User: The target is a Chloroflexota extradiol ring-cleavage dioxygenase LigAB LigA subunit domain-containing protein.

Target sequence: MATLAQMDRLIGRALFDAEFRALLLADPEQAARQLRYRLDGGQIARIRSLDAQALDEIARRFESAIAQPVQSLSFW

Starting nanobody, numbered sequentially: QVQLVESGGGSVQAGGSLRLSCAASGQTSSINAMGWFRQAPGKEREGVAALFPRSGVTYYADSVKGRFTVSLDNAKNTVYLQMNSLKPEDTALYYCAAALRRPLSALTPESYDYWGQGTQVTVSA

The two are predicted to dock like this:
């Protein structure tokens, strides 16, 4: 069972990483294993209930906002 | 450095098909994502399809799902966009792009570092 901190990191990675997000939504257990986390059935069910389109929309808007700096700058 | 060269554009009638190619050269092992974008006159550049070479993950714009397929030939460092059931609304200059970083959004142009010069696709009614 993943801790609350591990779940926060998992969801945070999914918001900031389009590749990981797709993998997480398609196969939560496999995606969590990439971070060496283990999920229980309730955690898996909650991840599967996430709105993929809403997450993509949030990520797109965030990327556009932080990518607006002059070409030489990065947010992170 | 990465160089991208698109090819395969042209004119077709609605309902037709085209396959675009994007040959990548240079430091291609550094590429995390390959994307196809398009821009019609007077419109903003929009994402069409993207592929992540390591995992095989793909993304498609809603307007092209079921009609377009992105694929990769690793041996040739070439990504393809198979475009079927073309509509006049698909008329645009199509660009190939490569991201060296991990994009937050696969279909956002700002996530991509290298761009090709574009290939024109024209679909007549």
């Amino acid at each position: 069972m993943a801790t609350l901190a591990q779940m926060d990191r998992l969801i945070g990675r999914a918001l900031f990483d389009a590749e990981f997000r797709a993998l997480l939504l398609a196969d939560p257990e496999q995606a969590a294993r990439q971070l060496r986390y283990r999920l229980d059935g309730g955690q898996i069910a909650r991840i599967r209930s996430l709105d993929a389109q809403a997450l993509d929309e949030i990520a797109r808007r965030f990327e556009s906002a932080i990518a607006q700096p002059v070409q030489s700058l990065s947010f992170w | 450095q990465v160089q991208l060269v698109e090819s395969g554009g042209g004119s077709v009638q609605a309902g037709g098909s085209l396959r675009l190619s994007c040959a990548a050269s240079g430091q291609t092992s550094s590429i995390n994502a390959m994307g196809w974008f398009r821009q019609a006159p007077g419109k903003e550049r929009e994402g069409v399809a993207a592929l992540f070479p390591r995992s095989g993950v793909t993304y498609y714009a809603d307007s092209v799902k079921g009609r377009f397929t992105v694929s990769l030939d690793n041996a040739k460092n070439t990504v393809y966009l198979q475009m079927n059931s073309l509509k006049p609304e698909d008329t645009a200059l199509y660009y190939c792009a490569a991201a060296l970083r991990r994009p937050l959004s696969a279909l956002t142009p700002e996530s991509y570092d290298y761009w090709g010069q574009g290939t024109q696709v024209t679909v007549s009614a």

Reply: All structures and binding outcomes here are computed, not measured.

User: What does valine in place of the nanobody's Ala106, in CDR3, do?

Reply: It comes out behind in the prediction. Alanine grazes target Ala18, whereas valine's backbone hydrogen-bonds to target Asp56. The nanobody shifts: its Tyr59 trades a bond to target Ala18 for one to Arg21, and its Ser55 loses packing. The starting design remains the baseline.

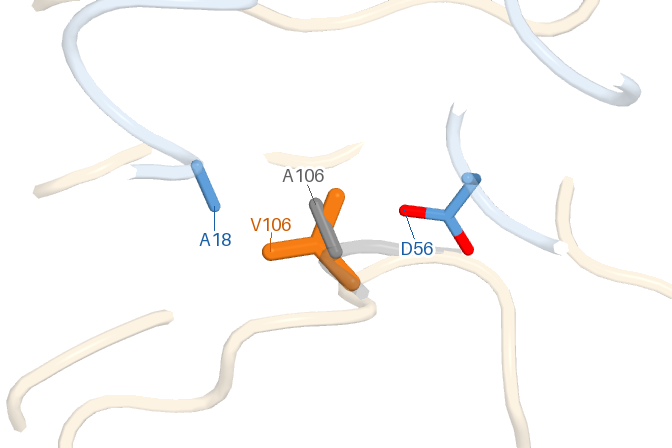
Valine (orange) in place of Ala106 (gray), with target Ala18 and Asp56 (blue), the old binder overlaid on the new pose. Only one of the repeated predictions is pictured each time, with dashes for its possible hydrogen bonds; some don't hold up in repeat predictions, and the text doesn't count them.

User: What about isoleucine in place of CDR2's Phe52, with tyrosine, tryptophan and proline in place of CDR3's Arg102, Pro103 and Leu104?

Reply: This candidate is predicted to weaken binding greatly. No reliable pose emerges. Losing Arg102's salt bridges to target Asp17 and Glu19, or Leu104's packing against target Phe16 and Phe62, may contribute.

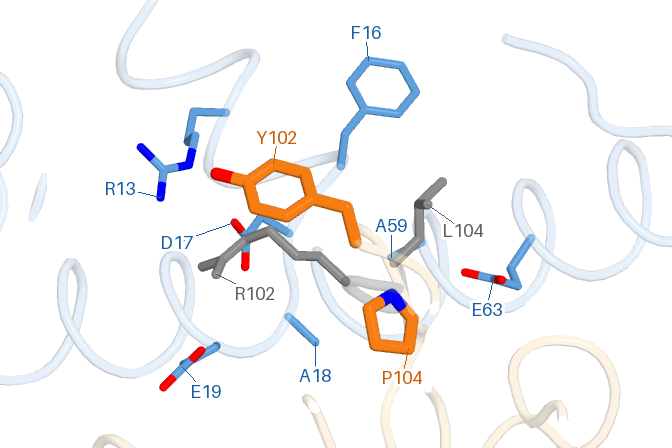
Pro104 and Tyr102 overlaid on the earlier pose, with target Phe16, Asp17 and Glu19.

User: And tyrosine in place of Asn32, in CDR1?

Reply: The swap is computed to be unfavorable. Neither residue steadily touches the target, but binder Arg102 loses its salt bridge to target Glu19, suggesting an indirect cost.

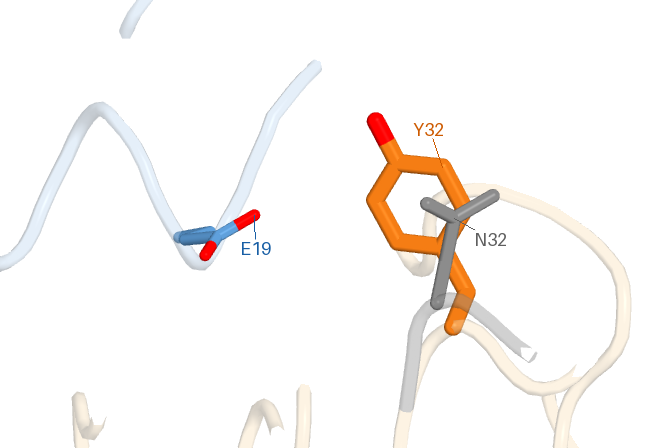
Tyrosine in place of Asn32, with target Glu19.

User: Arginine in place of Ser105, in CDR3?

Reply: Predicted binding is about unchanged. Arginine still lies against target Arg60 and replaces a backbone bond to Glu63 with packing, while binder Thr108 and Ser111 lose that glutamate. The swap is not kept.

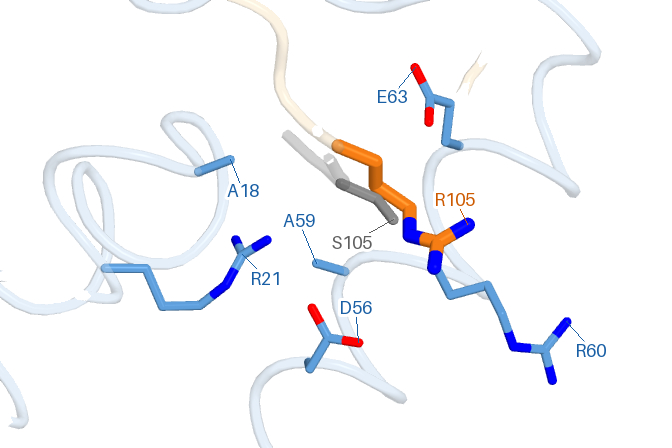
Arginine in place of Ser105, with target Arg60 and Glu63.

User: How about leucine in place of Phe52, serines in place of Val57 and Tyr59, and histidine in place of Arg102?

Reply: The candidate falls far behind in the prediction. It has no dependable pose. Three smaller CDR2 side chains probably cover less of the target helix around Ala18, Glu19 and Ala22, and mostly neutral histidine is a poor substitute in salt bridges.

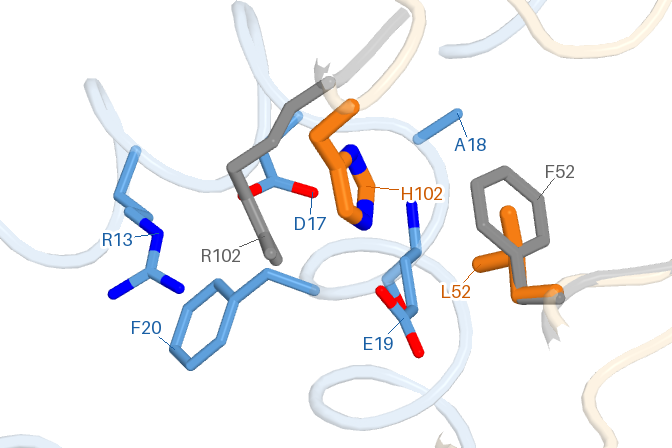
His102 and Leu52 overlaid on the earlier pose, with target Asp17 and Glu19.

User: Tyrosine in place of Phe52, lysine in place of Arg54, phenylalanine in place of Leu104 and tyrosine in place of Thr108?

Reply: Together they are predicted to diminish binding. Tyr52 still meets target Glu19, while Lys54 loses arginine's faint contact there. Phe104 keeps target Phe16 but exchanges Phe62 for Ala59 and Ile66, and Tyr108 touches target Ser64 as well as Glu63. These contacts reveal no clear cause.

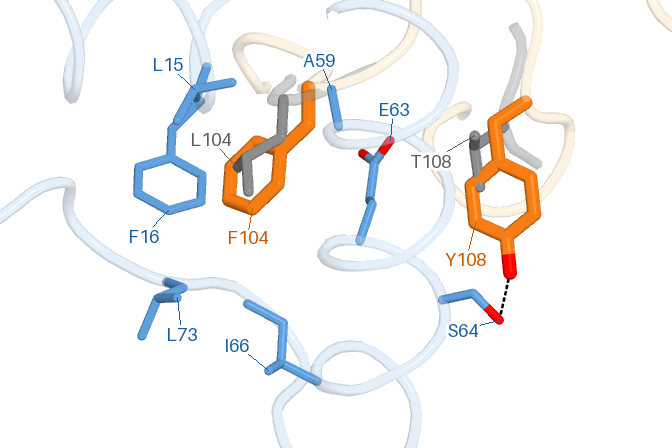
The swaps to Phe104 and Tyr108, with target Phe16, Glu63, Ser64 and Ile66.

User: Serine in place of Arg54, valines in place of Leu100 and Ala106, and tyrosine in place of Thr108?

Reply: This candidate comes out ahead in the prediction and becomes the baseline. Ser54 hydrogen-bonds to target Glu19, which arginine only brushed, and position 100 still has no steady contact. Val106's backbone bonds to target Asp56, and position 108 leaves target Glu63 for Asp56, Glu57 and Arg60. The pose shifts, bringing binder Tyr59 to target Arg21. Since Val106 alone was unfavorable, its value seems to depend on its companions.

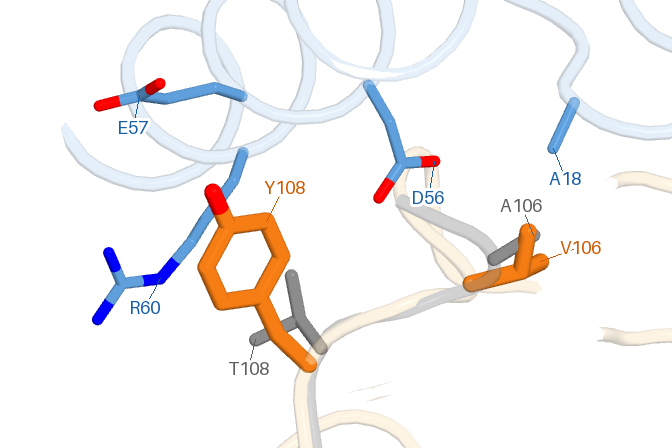
The swaps to Tyr108 and Val106, with target Asp56, Glu57 and Arg60, the old binder overlaid on the new pose.

User: What does lysine in place of Leu107, in CDR3, do?

Reply: It is predicted to weaken binding sharply. Leucine rests against target Gln53 and Asp56, with a backbone bond to the latter; lysine yields no trustworthy pose. Nonpolar packing may matter more here than a charge complementary to the aspartate.

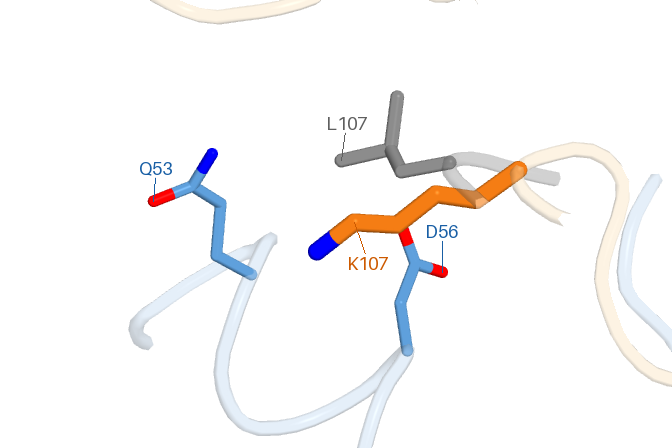
Lysine in place of Leu107, with target Gln53 and Asp56.

User: Threonine in place of Ser105?

Reply: That is computed to be strongly unfavorable. Both residues touch target Asp56 and Arg60, but two backbone bonds disappear: binder Asp62 to target Gln53, and binder Leu104 to target Glu63. Perhaps the branched side chain disturbs how the loop sits.

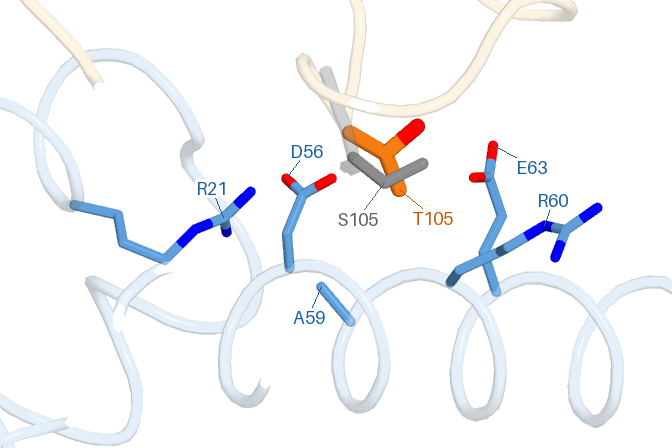
Threonine in place of Ser105, with target Asp56, Arg60 and Glu63.

User: And tyrosine in place of Asn32 on this baseline?

Reply: Here it is predicted to strengthen binding, and it joins the baseline. Asparagine has no steady contact, whereas tyrosine lies against target Glu19 and hydrogen-bonds to its backbone. The same swap was unfavorable earlier, so the shifted pose probably brings the glutamate within reach.

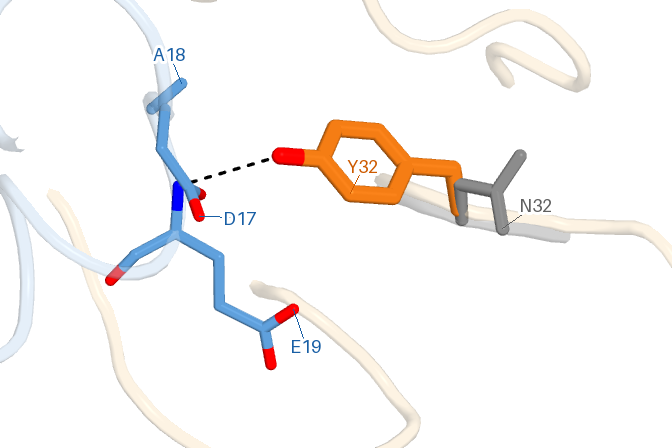
Tyrosine in place of Asn32, with target Asp17, Ala18 and Glu19.

User: Isoleucine in place of Leu104, arginine in place of Val106, and tryptophans in place of Tyr108 and Glu110?

Reply: The set is predicted to diminish binding greatly. No convincing pose remains. It alters much of CDR3's contact with the target helix from Asp56 to Glu63 and removes Glu110's salt bridge to target Arg60, though no single swap can be blamed.

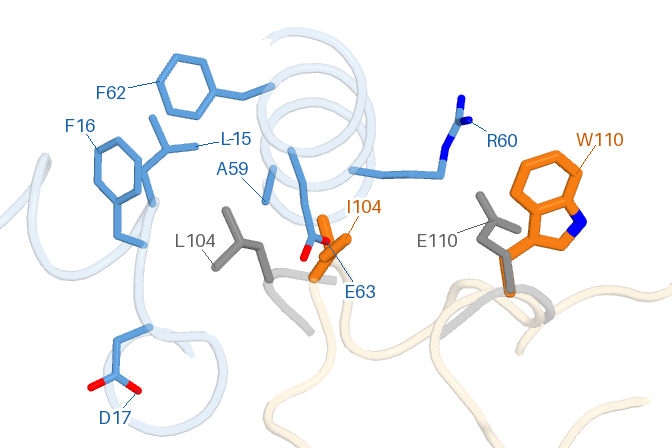
Ile104 and Trp110 overlaid on the earlier pose, with target Phe16, Arg60 and Glu63.

User: What about tyrosine in place of Phe52, leucine in place of Tyr59, phenylalanine in place of Leu104 and glycine in place of Leu107?

Reply: In the prediction, this comes out far behind. Tyr52 gains a bond to target Ala18's backbone, and Phe104 adds target Phe62 and Ile66. However, Leu59 keeps only target Ala22 from tyrosine's broad patch, and Gly107 retains the backbone bond without leucine's packing. Those losses plausibly outweigh the gains.

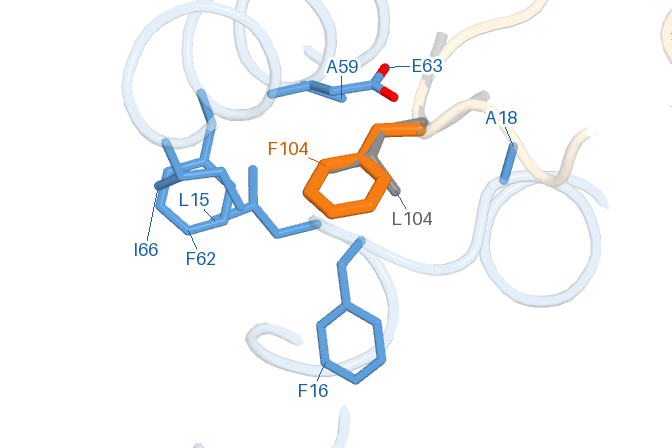
Phenylalanine in place of Leu104, with target Phe16, Phe62 and Ile66.

User: Lysine in place of Tyr108?

Reply: The swap is computed to be highly unfavorable. Tyrosine spans target Asp56, Glu57 and Arg60, while lysine leaves the pose uncertain. A flexible cation apparently cannot replace the flat ring, even beside acidic residues.

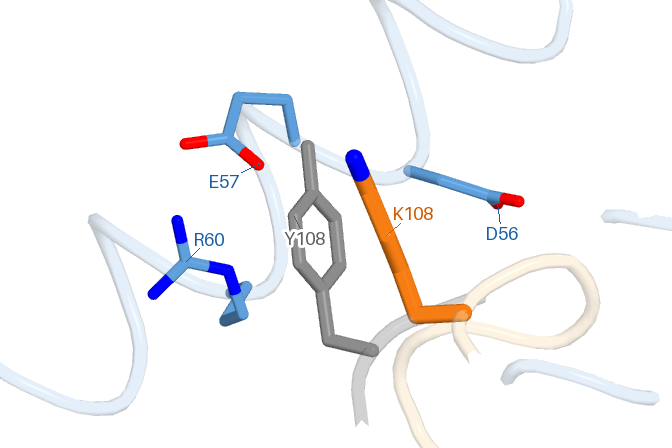
Lysine in place of Tyr108, with target Asp56, Glu57 and Arg60.

User: Tryptophan in place of Tyr59?

Reply: It is predicted to weaken binding. Tyrosine hydrogen-bonds to target Arg21 and the Ala52 backbone while nestling against Ala22, Leu25 and Asp56. Tryptophan only skims Ala52, probably because it is bulkier and lacks the hydroxyl.

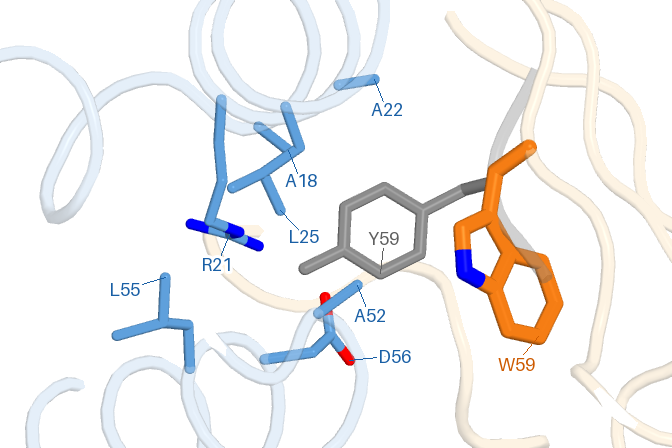
Tryptophan in place of Tyr59, with target Arg21, Leu25 and Ala52.

User: Threonine in place of Ser54?

Reply: It comes out about level in the prediction, so serine stays. The hydrogen bond to target Glu19 fades to a marginal contact, suggesting that this bond is dispensable.

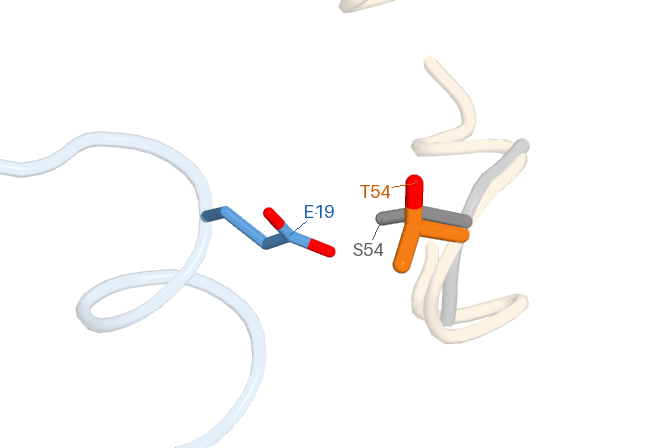
Threonine in place of Ser54, with target Glu19.

User: Isoleucine in place of Tyr108?

Reply: This is predicted to diminish binding severely. Isoleucine keeps target Arg60 but loses Asp56 and Glu57, and binder Glu110's salt bridge breaks. As with lysine, the ring's breadth seems to be missed.

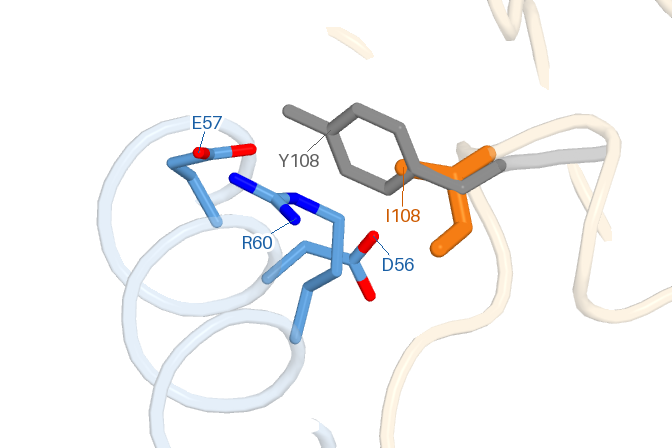
Isoleucine in place of Tyr108, with target Asp56, Glu57 and Arg60.

User: And alanine back in place of Val106?

Reply: The reversal lands far behind in the prediction. The backbone bond to target Asp56 goes and the pose shifts: binder Tyr59 returns toward target Ala18, and binder Tyr32 loses its bond to target Glu19. Valine appears to hold the pose on which those contacts depend.

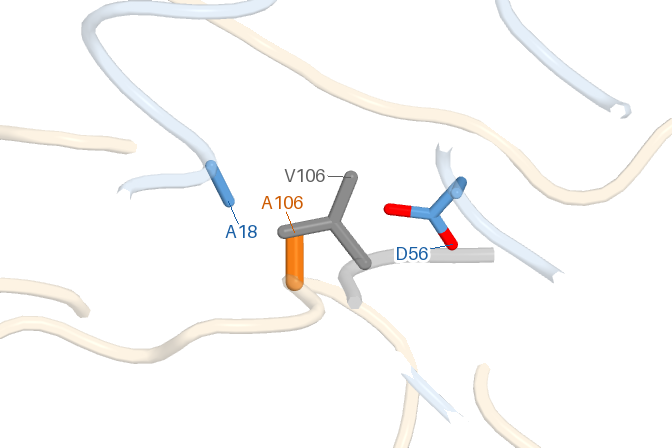
Alanine in place of Val106, with target Ala18 and Asp56, the old binder overlaid on the new pose.

User: Which design is best overall, and what does this target want?

Reply: The baseline carrying Tyr32, Ser54, Val100, Val106 and Tyr108 comes out far ahead of the start in the prediction, with a confidently modelled interface.

Final sequence: QVQLVESGGGSVQAGGSLRLSCAASGQTSSIYAMGWFRQAPGKEREGVAALFPSSGVTYYADSVKGRFTVSLDNAKNTVYLQMNSLKPEDTALYYCAAAVRRPLSVLYPESYDYWGQGTQVTVSA

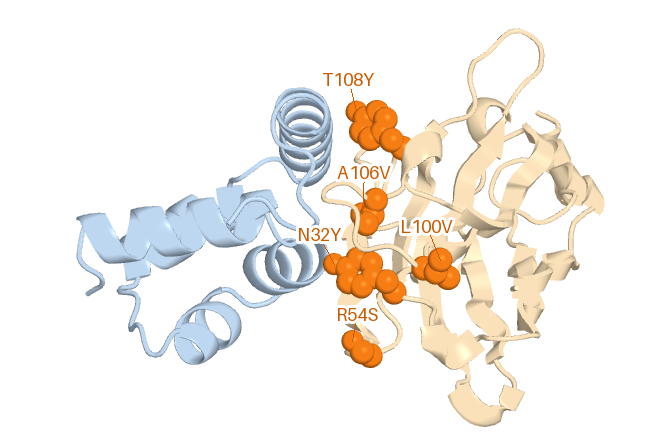
The final complex, target pale blue and binder pale orange, with side chains that differ from the start as orange spheres.

The predictions favor a binder that spans two target helices. Along the target's Gln53 to Glu63 stretch, they favor binder serine at 105, valine at 106, leucine at 107 and tyrosine's broad ring at 108, with Leu104 reaching target Phe16 and Glu110 pairing with target Arg60. Binder Tyr59 links the helices through packing and hydrogen bonds. Around target Glu19, they favor binder Tyr32 once the pose has shifted, alongside the retained Phe52, and accept serine or threonine at 54.

They disfavor lysine at 107 or 108 despite the acidic surface, isoleucine at 108, threonine at 105 and tryptophan at 59. Val106 and Tyr32 are favored only in combination with other swaps, as each is computed to be unfavorable alone on the starting design.